# Designing a minibinder against the flagellar secretion chaperone FliS

Target, FliS: MAFGYGAGAYQQVRSHGGVEQADPHGLITLLMDGALDRLLKARGYMQHGEVAAKGETITRCIDIIGALRDSLDHTVDADFSGRLDSLYEYMGRRLLHANANNDLSALDEVSKLLQPIRDSWVRIPADARQRPAAQSAAE

Starting binder: MREAFREHFEWVEEDLEEQLKKRGVSEETREKYLRELRRLYEEFERKLKESEDDEDSEETLAMKMLKLLIAKRYFIKRAIRELEEERRRRR

Predicted starting complex, target first:
Amino acid sequence: MAFGYGAGAYQQVRSHGGVEQADPHGLITLLMDGALDRLLKARGYMQHGEVAAKGETITRCIDIIGALRDSLDHTVDADFSGRLDSLYEYMGRRLLHANANNDLSALDEVSKLLQPIRDSWVRIPADARQRPAAQSAAE
Amino acid sequence: MREAFREHFEWVEEDLEEQLKKRGVSEETREKYLRELRRLYEEFERKLKESEDDEDSEETLAMKMLKLLIAKRYFIKRAIRELEEERRRRR
Repeated sequence: MAFGYGAGAYQQVRSHGGVEQADPHGLITLLMDGALDRLLKARGYMQHGEVAAKGETITRCIDIIGALRDSLDHTVDADFSGRLDSLYEYMGRRLLHANANNDLSALDEVSKLLQPIRDSWVRIPADARQRPAAQSAAE
Repeated sequence: MREAFREHFEWVEEDLEEQLKKRGVSEETREKYLRELRRLYEEFERKLKESEDDEDSEETLAMKMLKLLIAKRYFIKRAIRELEEERRRRR
């Protein structure tokens, strides 16, 4: 895995005795992957008529995208972060539409928008993560 | 999991205080935002306890950890804006 998912990374920090914070880059990566996973699961639930699971899964995905949107730092590159903010806002609207109308293509659209964002995010080198990323919550 | 969250909060709390001190924010204003951060932590810790056995408990932890970092950034920006406004009014 490109980034360690889950409790293992946090437990490793704790088992070595240091009080180390989760890297904000890693937290954002984990949430992006969680959203993509939920889009895939929601697609399956929608196709199989599992209305409650679909609604719960889409609602969770909307919450994650909202947190990603709130994490944007508009002081770094306002034009880029403004474009990304608009994309996250659009994704939220498409997910609400998908849930209300059982629209599989809207789910697929959000996946196609989020995947390149995630791919670009994970390519950012550790040193650069402190300054140029529009998607930074910790600084 | 809740232990990791508490340790994360303690670091965020310490960093918030340190950054506000370095910027010259008054003790009264620093205590105000430290209280707001602690209130958020307590709310999130309660929600983590409620979801402790859920399949996605790790993701929920990551989301709350990120939200505390976002809140810290917001509080710092707000405190600095308030300080600058006070200085302008006195000029």

All structures and binding effects described here are computed predictions, not measurements.

## Trial 1: M63Q

A quick pass on M63Q predicts weaker binding than the template, the best design so far, which here is the starting binder. Met63, in the binder's third helix, rests against target Leu31 and Ile64. With glutamine, the binder has no reliable placement. A polar amide is probably a poor partner for these aliphatic side chains.

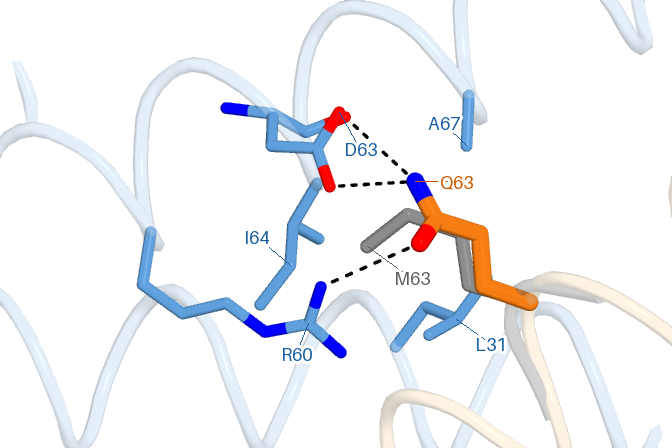
M63Q near target Leu31, Arg60 and Ile64, with the old side chain gray, the new one orange and target residues blue. Only one of the repeated predictions is pictured each time, with dashes for its possible hydrogen bonds; the text goes by what most predictions agree on, which may be fewer bonds.

## Trial 2: K72Q

It seems that the K72Q variant binds less strongly than the template, according to the prediction. Binder Lys72, in helix 3, has no lasting contact with FliS, yet removing its charge leaves the binding position uncertain. The contacts do not explain this.

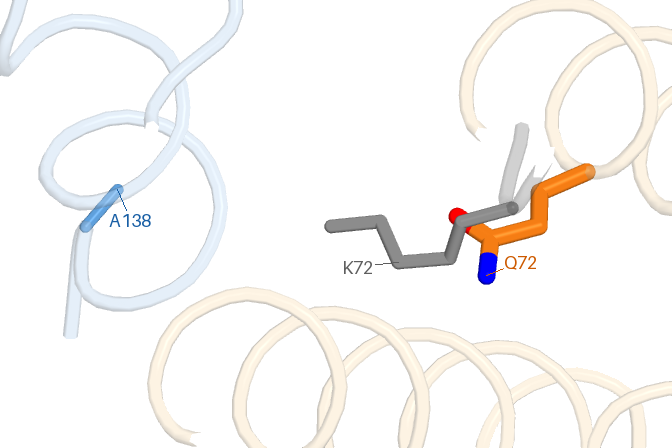
K72Q with target Ala138.

## Trial 3: L66M

The binder with L66M is a far weaker predicted hit than the template. Leu66, in helix 3, sits against target Ile28, Leu31 and Ser71, and methionine yields no dependable docked structure. Both side chains are hydrophobic, so leucine's compact, branched shape likely matters.

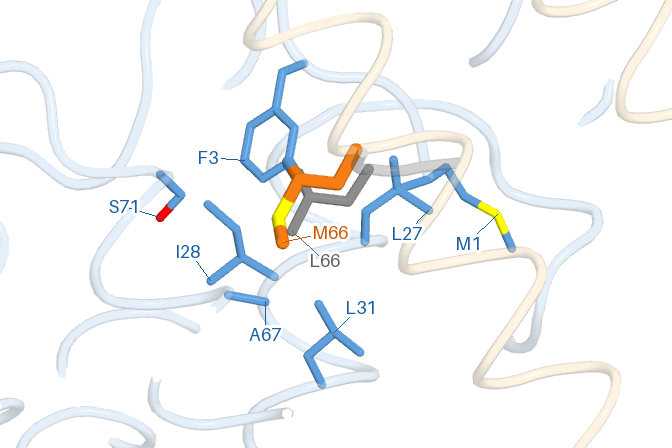
L66M among target Ile28, Leu31 and Ser71.

## Trial 4: E58W

The E58W variant is expected to lose affinity. Binder Glu58, early in helix 3, has no steady partner, whereas tryptophan reaches target Tyr10 and Leu30. Binder Met1 also meets Tyr10, but binder Met63 leaves target Leu31. The new contacts may not make up for disturbing that hydrophobic patch.

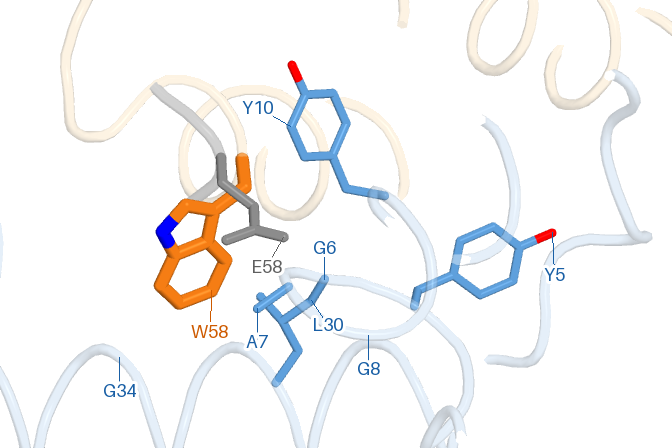
E58W with target Tyr10, Leu30 and Gly34.

## Trial 5: L66S

A first look at L66S predicts much weaker binding. Where binder Leu66 covers target Ile28, Leu31 and Ser71, serine gives no trustworthy arrangement of the complex. Small and polar, it presumably leaves unfilled the space that leucine fits.

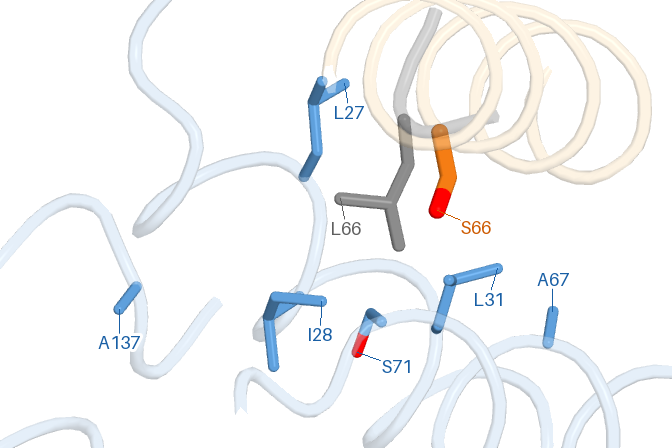
L66S among target Ile28, Leu31 and Ser71.

## Trial 6: L66D

In the model, the L66D variant seems to bind far less strongly than the template, and its placement is again uncertain. Aspartate branches much as leucine does, but would bury a charge beside target Ile28 and Leu31. Together with methionine and serine, this suggests that binder position 66 needs both the right shape and a nonpolar surface.

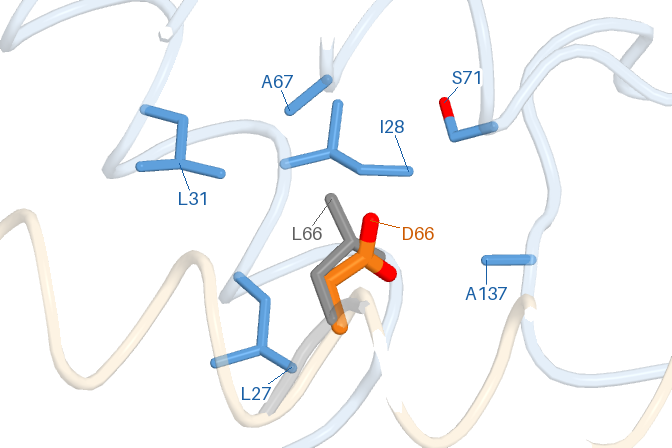
L66D laid onto the earlier design's pose, near target Ile28, Leu31 and Ser71.

## Trial 7: H8N

The binder with H8N is a weaker computed hit than the template. His8, in helix 1, only grazes target Gln21, but with asparagine the binder finds no well-defined position. So faint a contact hardly explains the loss, although asparagine's low helix propensity could contribute.

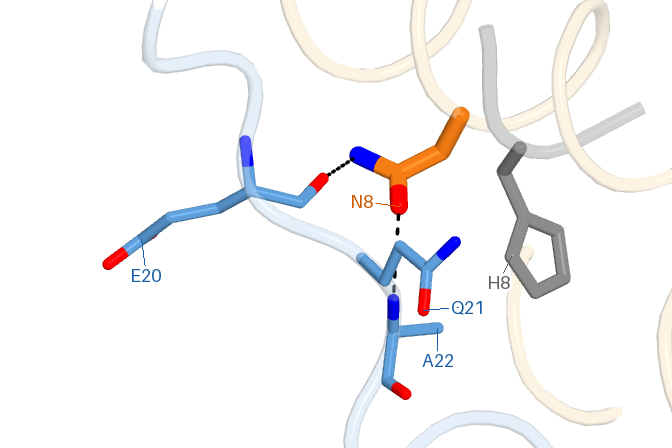
H8N beside target Glu20, Gln21 and Ala22.

## Trial 8: M1D

The M1D variant is expected to keep roughly the template's affinity. The binder's N-terminal methionine has no consistent partner, while aspartate hydrogen-bonds to target Tyr10. Binder Trp11 gains contact with target Glu20, and binder Met63 loses target Leu31. These changes may cancel out, and the substitution is not kept.

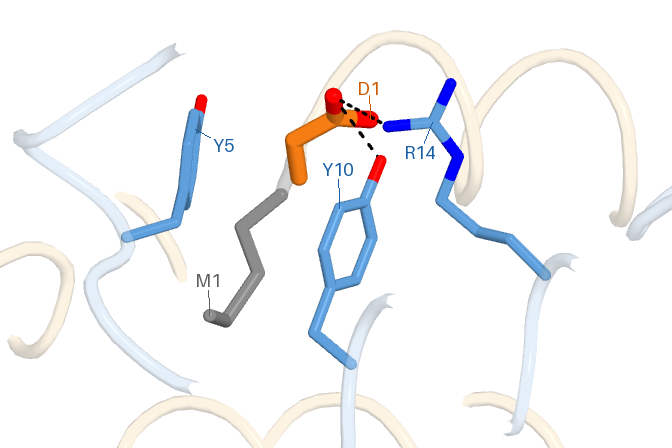
M1D with target Tyr5, Tyr10 and Arg14.

## Trial 9: K77R

A quick pass on K77R predicts stronger binding. Binder Lys77, farther along helix 3, holds no steady contact. Arginine forms a salt bridge with target Asp73, and both hydrogen-bonds to and leans against target Thr75. The charge is unchanged, so arginine's reach and broad guanidinium group probably let it engage this loop. K77R enters the template.

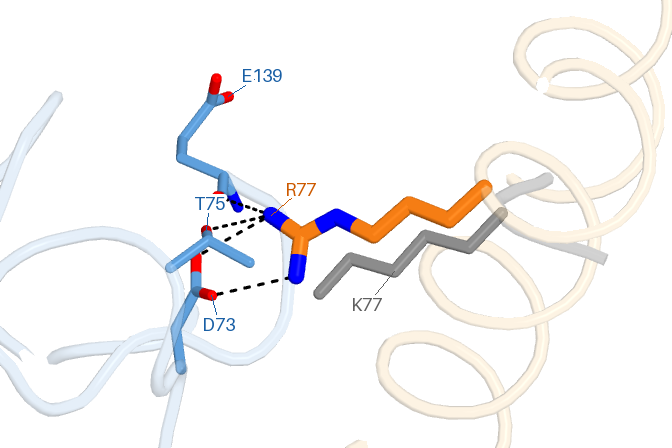
K77R with target Asp73 and Thr75.

## Trial 10: W11E

It seems from the prediction that the W11E variant binds more strongly than the template. Neither tryptophan nor glutamate at this position in binder helix 1 keeps a contact with FliS, so the contacts offer no explanation. One possibility is that a charged, helix-friendly residue suits the binder's own surface better. The template now carries W11E/K77R.

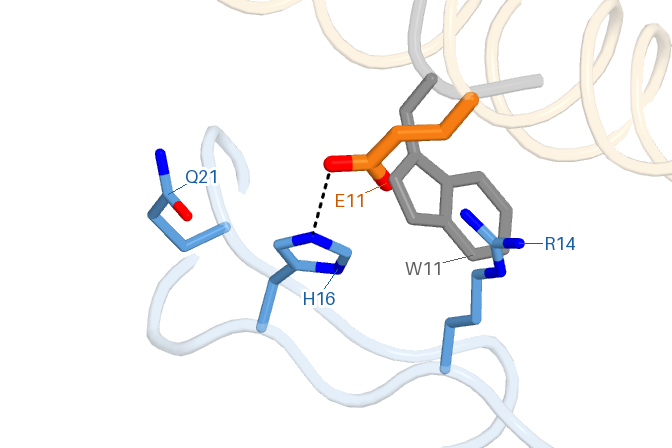
W11E with target Arg14, His16 and Gln21.

## Trial 11: Q19R

The binder with Q19R is a much weaker predicted hit than the template. Gln19, in helix 1, has no regular contact with the target, and arginine merely brushes the target's C-terminal Glu139. The opposite charges form no salt bridge, and nothing in the contacts accounts for so large a drop.

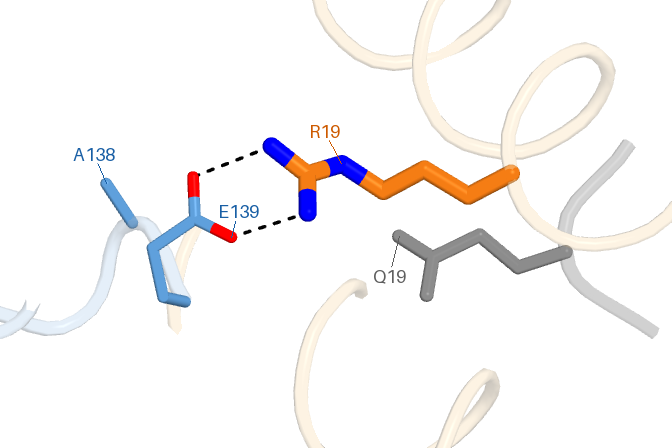
Q19R near target Ala138 and Glu139.

## Trial 12: M65F

The M65F variant is expected to lose a great deal of affinity. Both side chains touch target Leu27 from helix 3, but with phenylalanine the binder shifts. Binder Asp56 trades its salt bridge with target Arg60 for a backbone hydrogen bond, and binder Glu55 comes close to the like charge of target Asp37. Binder His8 gains target Asp23, while binder Ala4 and Glu58 leave target Glu20 and Val19, respectively. The rigid ring probably cannot settle where flexible methionine does.

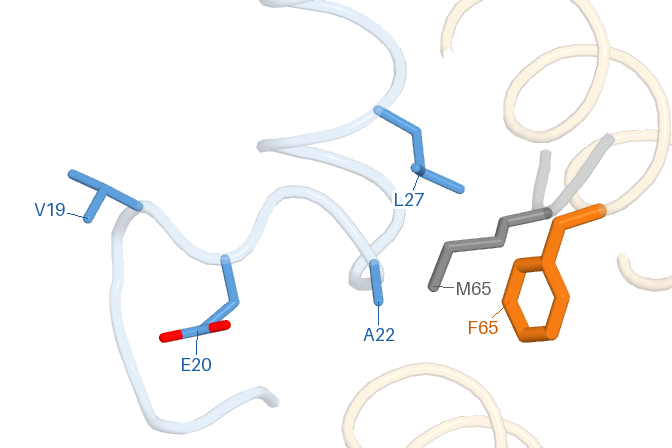
M65F with target Val19, Glu20 and Leu27.

## Trial 13: D56S

A first look at D56S predicts far weaker binding. Asp56, in the binder loop before helix 3, forms salt bridges with target Arg38 and Arg60, which serine only skims. The binder moves: its Leu66 gains target Ala137, but its Ala4 loses target Glu20, and its Glu58 and Leu61 lose target Val19. The carboxylate appears to anchor this end of the helix.

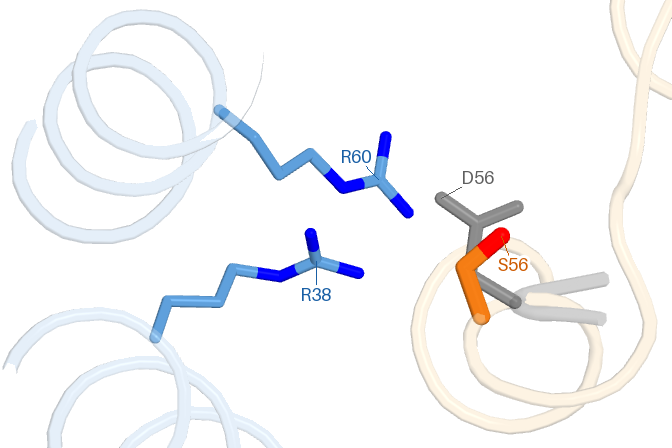
D56S facing target Arg38 and Arg60.

## Trial 14: L69M

The L69M variant seems to bind much less strongly than the template in the calculation. Binder Leu69, in helix 3, lies against target Pro24 and Ala137. Methionine keeps only Pro24, and binder Ala4 parts from target Glu20. As at position 66, hydrophobicity alone seems unable to replace leucine's shape.

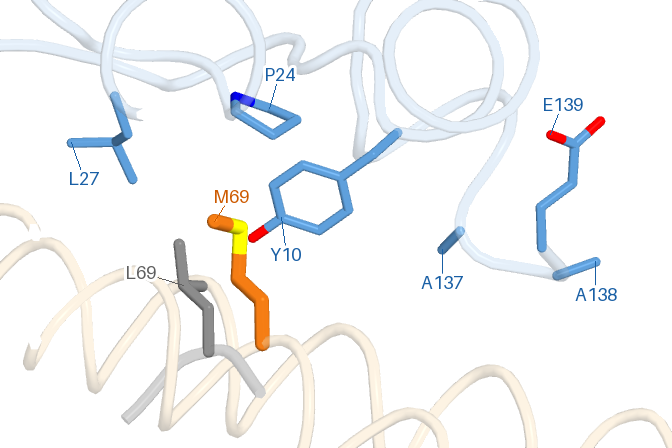
L69M with target Pro24, Leu27 and Ala137.

## Trial 15: R77H

The binder with R77H is a weaker modelled hit than the template. Histidine gives up the salt bridge to target Asp73 and the contacts with target Thr75, and binder Glu58 also loses target Leu30. Shorter than arginine and mostly neutral, histidine likely lacks the reach and charge to hold this loop.

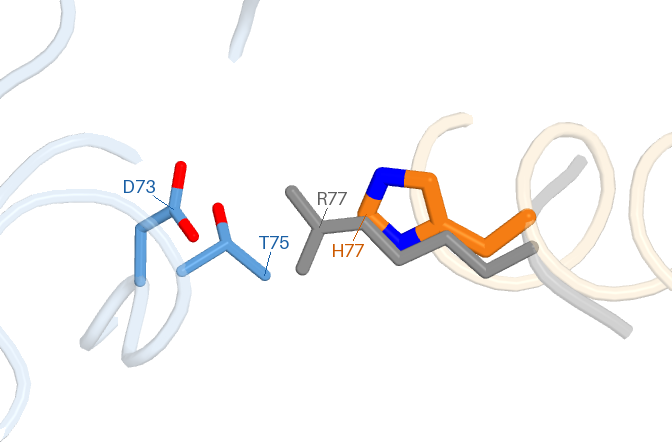
R77H beside target Asp73 and Thr75.

## Trial 16: L69E

The L69E variant is expected to lose much of the template's affinity. Glutamate still touches target Pro24 but not Ala137. The binder shifts, and its Arg73 no longer hydrogen-bonds to the backbone of target Asp70. A carboxylate is probably ill suited to the nonpolar spot that leucine fits.

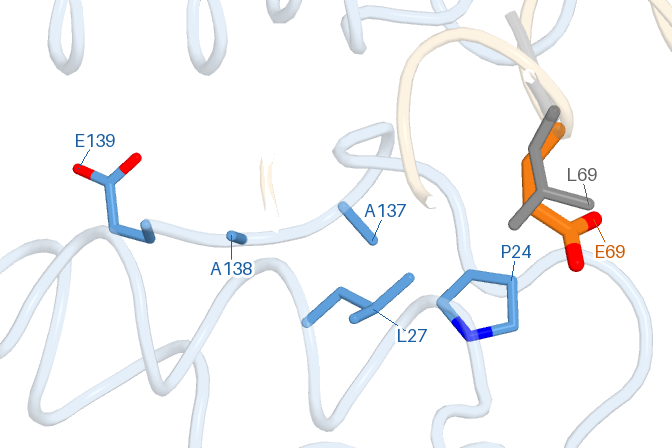
L69E with target Pro24, Leu27 and Ala137.

## Trial 17: R77F

A quick pass on R77F predicts a large drop in binding. Phenylalanine retains none of arginine's contacts with target Asp73 and Thr75. Farther away, binder Ala4 loses target Glu20, and binder Glu58 and Leu61 lose target Val19. The ring offers neither charge nor a hydrogen-bond donor, which fits the view that this loop prefers a long, cationic partner.

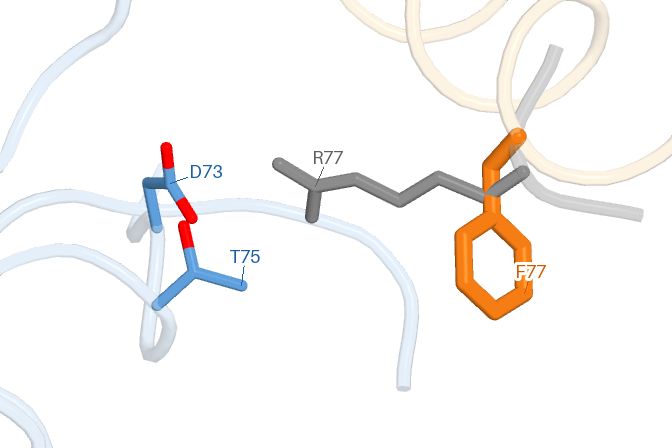
R77F beside target Asp73 and Thr75.

## Trial 18: M63L

It seems that the M63L variant binds more strongly than the template, as modelled. In this template binder Met63 contacts only target Ala67, whereas leucine nestles against target Leu31, Arg60 and Ile64. Binder Leu66 and Ile70 now reach Ala67, although binder Arg77 lets go of target Thr75. Given the glutamine result, the site seems to favor a nonpolar residue, with branched leucine seating best. M63L joins W11E/K77R in the template.

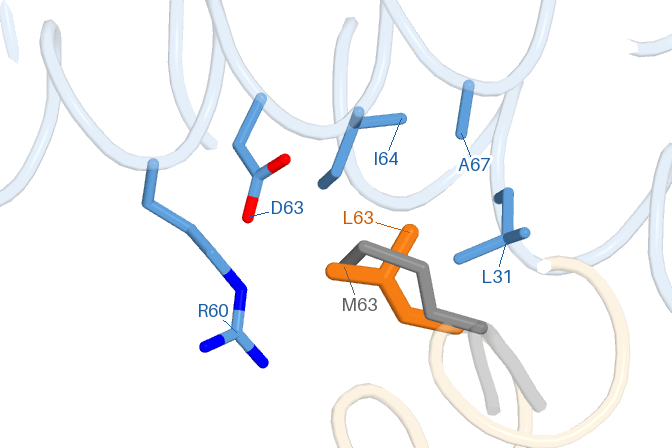
M63L among target Leu31, Arg60, Ile64 and Ala67.

## Trial 19: L69Y

The binder with L69Y is a weaker predicted hit than the template. Tyrosine touches target Pro24, as leucine does, but the binder shifts. Its Glu59 no longer lies snugly against target Arg38, and its Leu63 loses target Arg60. The bulky ring may displace the helix, making it another poorer fit than leucine.

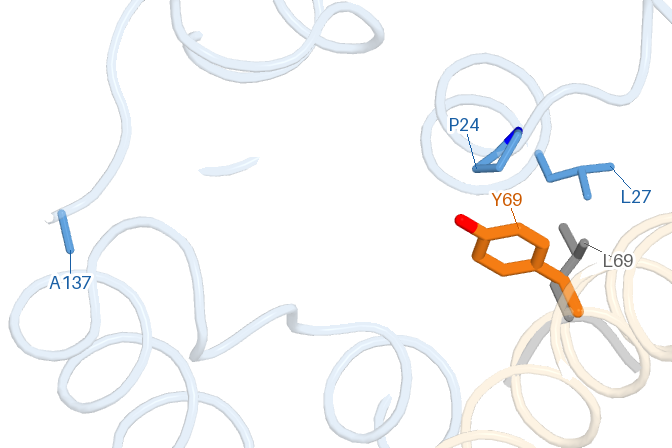
L69Y with target Pro24, Leu27 and Ala137.

## The resulting design

The best design carries W11E/M63L/K77R. It is predicted to bind far better than the starting binder, and its interface is modelled with confidence.

Final binder: MREAFREHFEEVEEDLEEQLKKRGVSEETREKYLRELRRLYEEFERKLKESEDDEDSEETLALKMLKLLIAKRYFIRRAIRELEEERRRRR

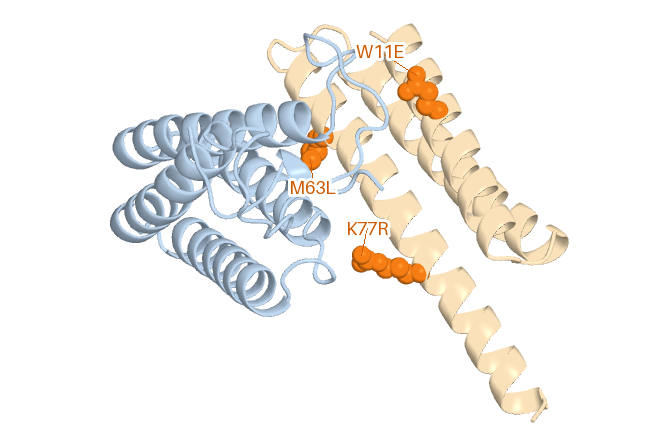
The whole final complex, with the target pale blue, the binder pale orange and the side chains that differ from the start as orange spheres.

## What FliS wants from a binder

The predictions favor a helix with a closely fitted nonpolar face and charged anchors toward either end. Leucine is the preferred residue among those tried at binder positions 63, 66 and 69. Leu63 meets target Leu31 and Ile64, Leu66 meets target Ile28 and Leu31, and Leu69 covers target Pro24. Position 65, against target Leu27, favors methionine over phenylalanine. Binder Leu61, Ala62 and Ile70 extend this face, though no trial varies them.

At one end, the models favor an acid at binder position 56, pairing with target Arg38 and Arg60, as the untested binder Glu59 also does. At the other, they favor arginine at position 77 for target Asp73, next to binder Arg73, which hydrogen-bonds to the backbone of target Ser71 and Leu72. Glutamate is preferred to tryptophan at binder position 11, and binder His8, Gln19 and Lys72 fare better than their replacements, for reasons the contacts leave open.

The predictions disfavor polar or charged residues on the nonpolar face, methionine in place of its leucines, aromatic rings at binder positions 58, 65, 69 and 77, and removal of either charged anchor. A new contact alone does not ensure better predicted binding, particularly when the substitution disturbs the seating of the rest of the helix.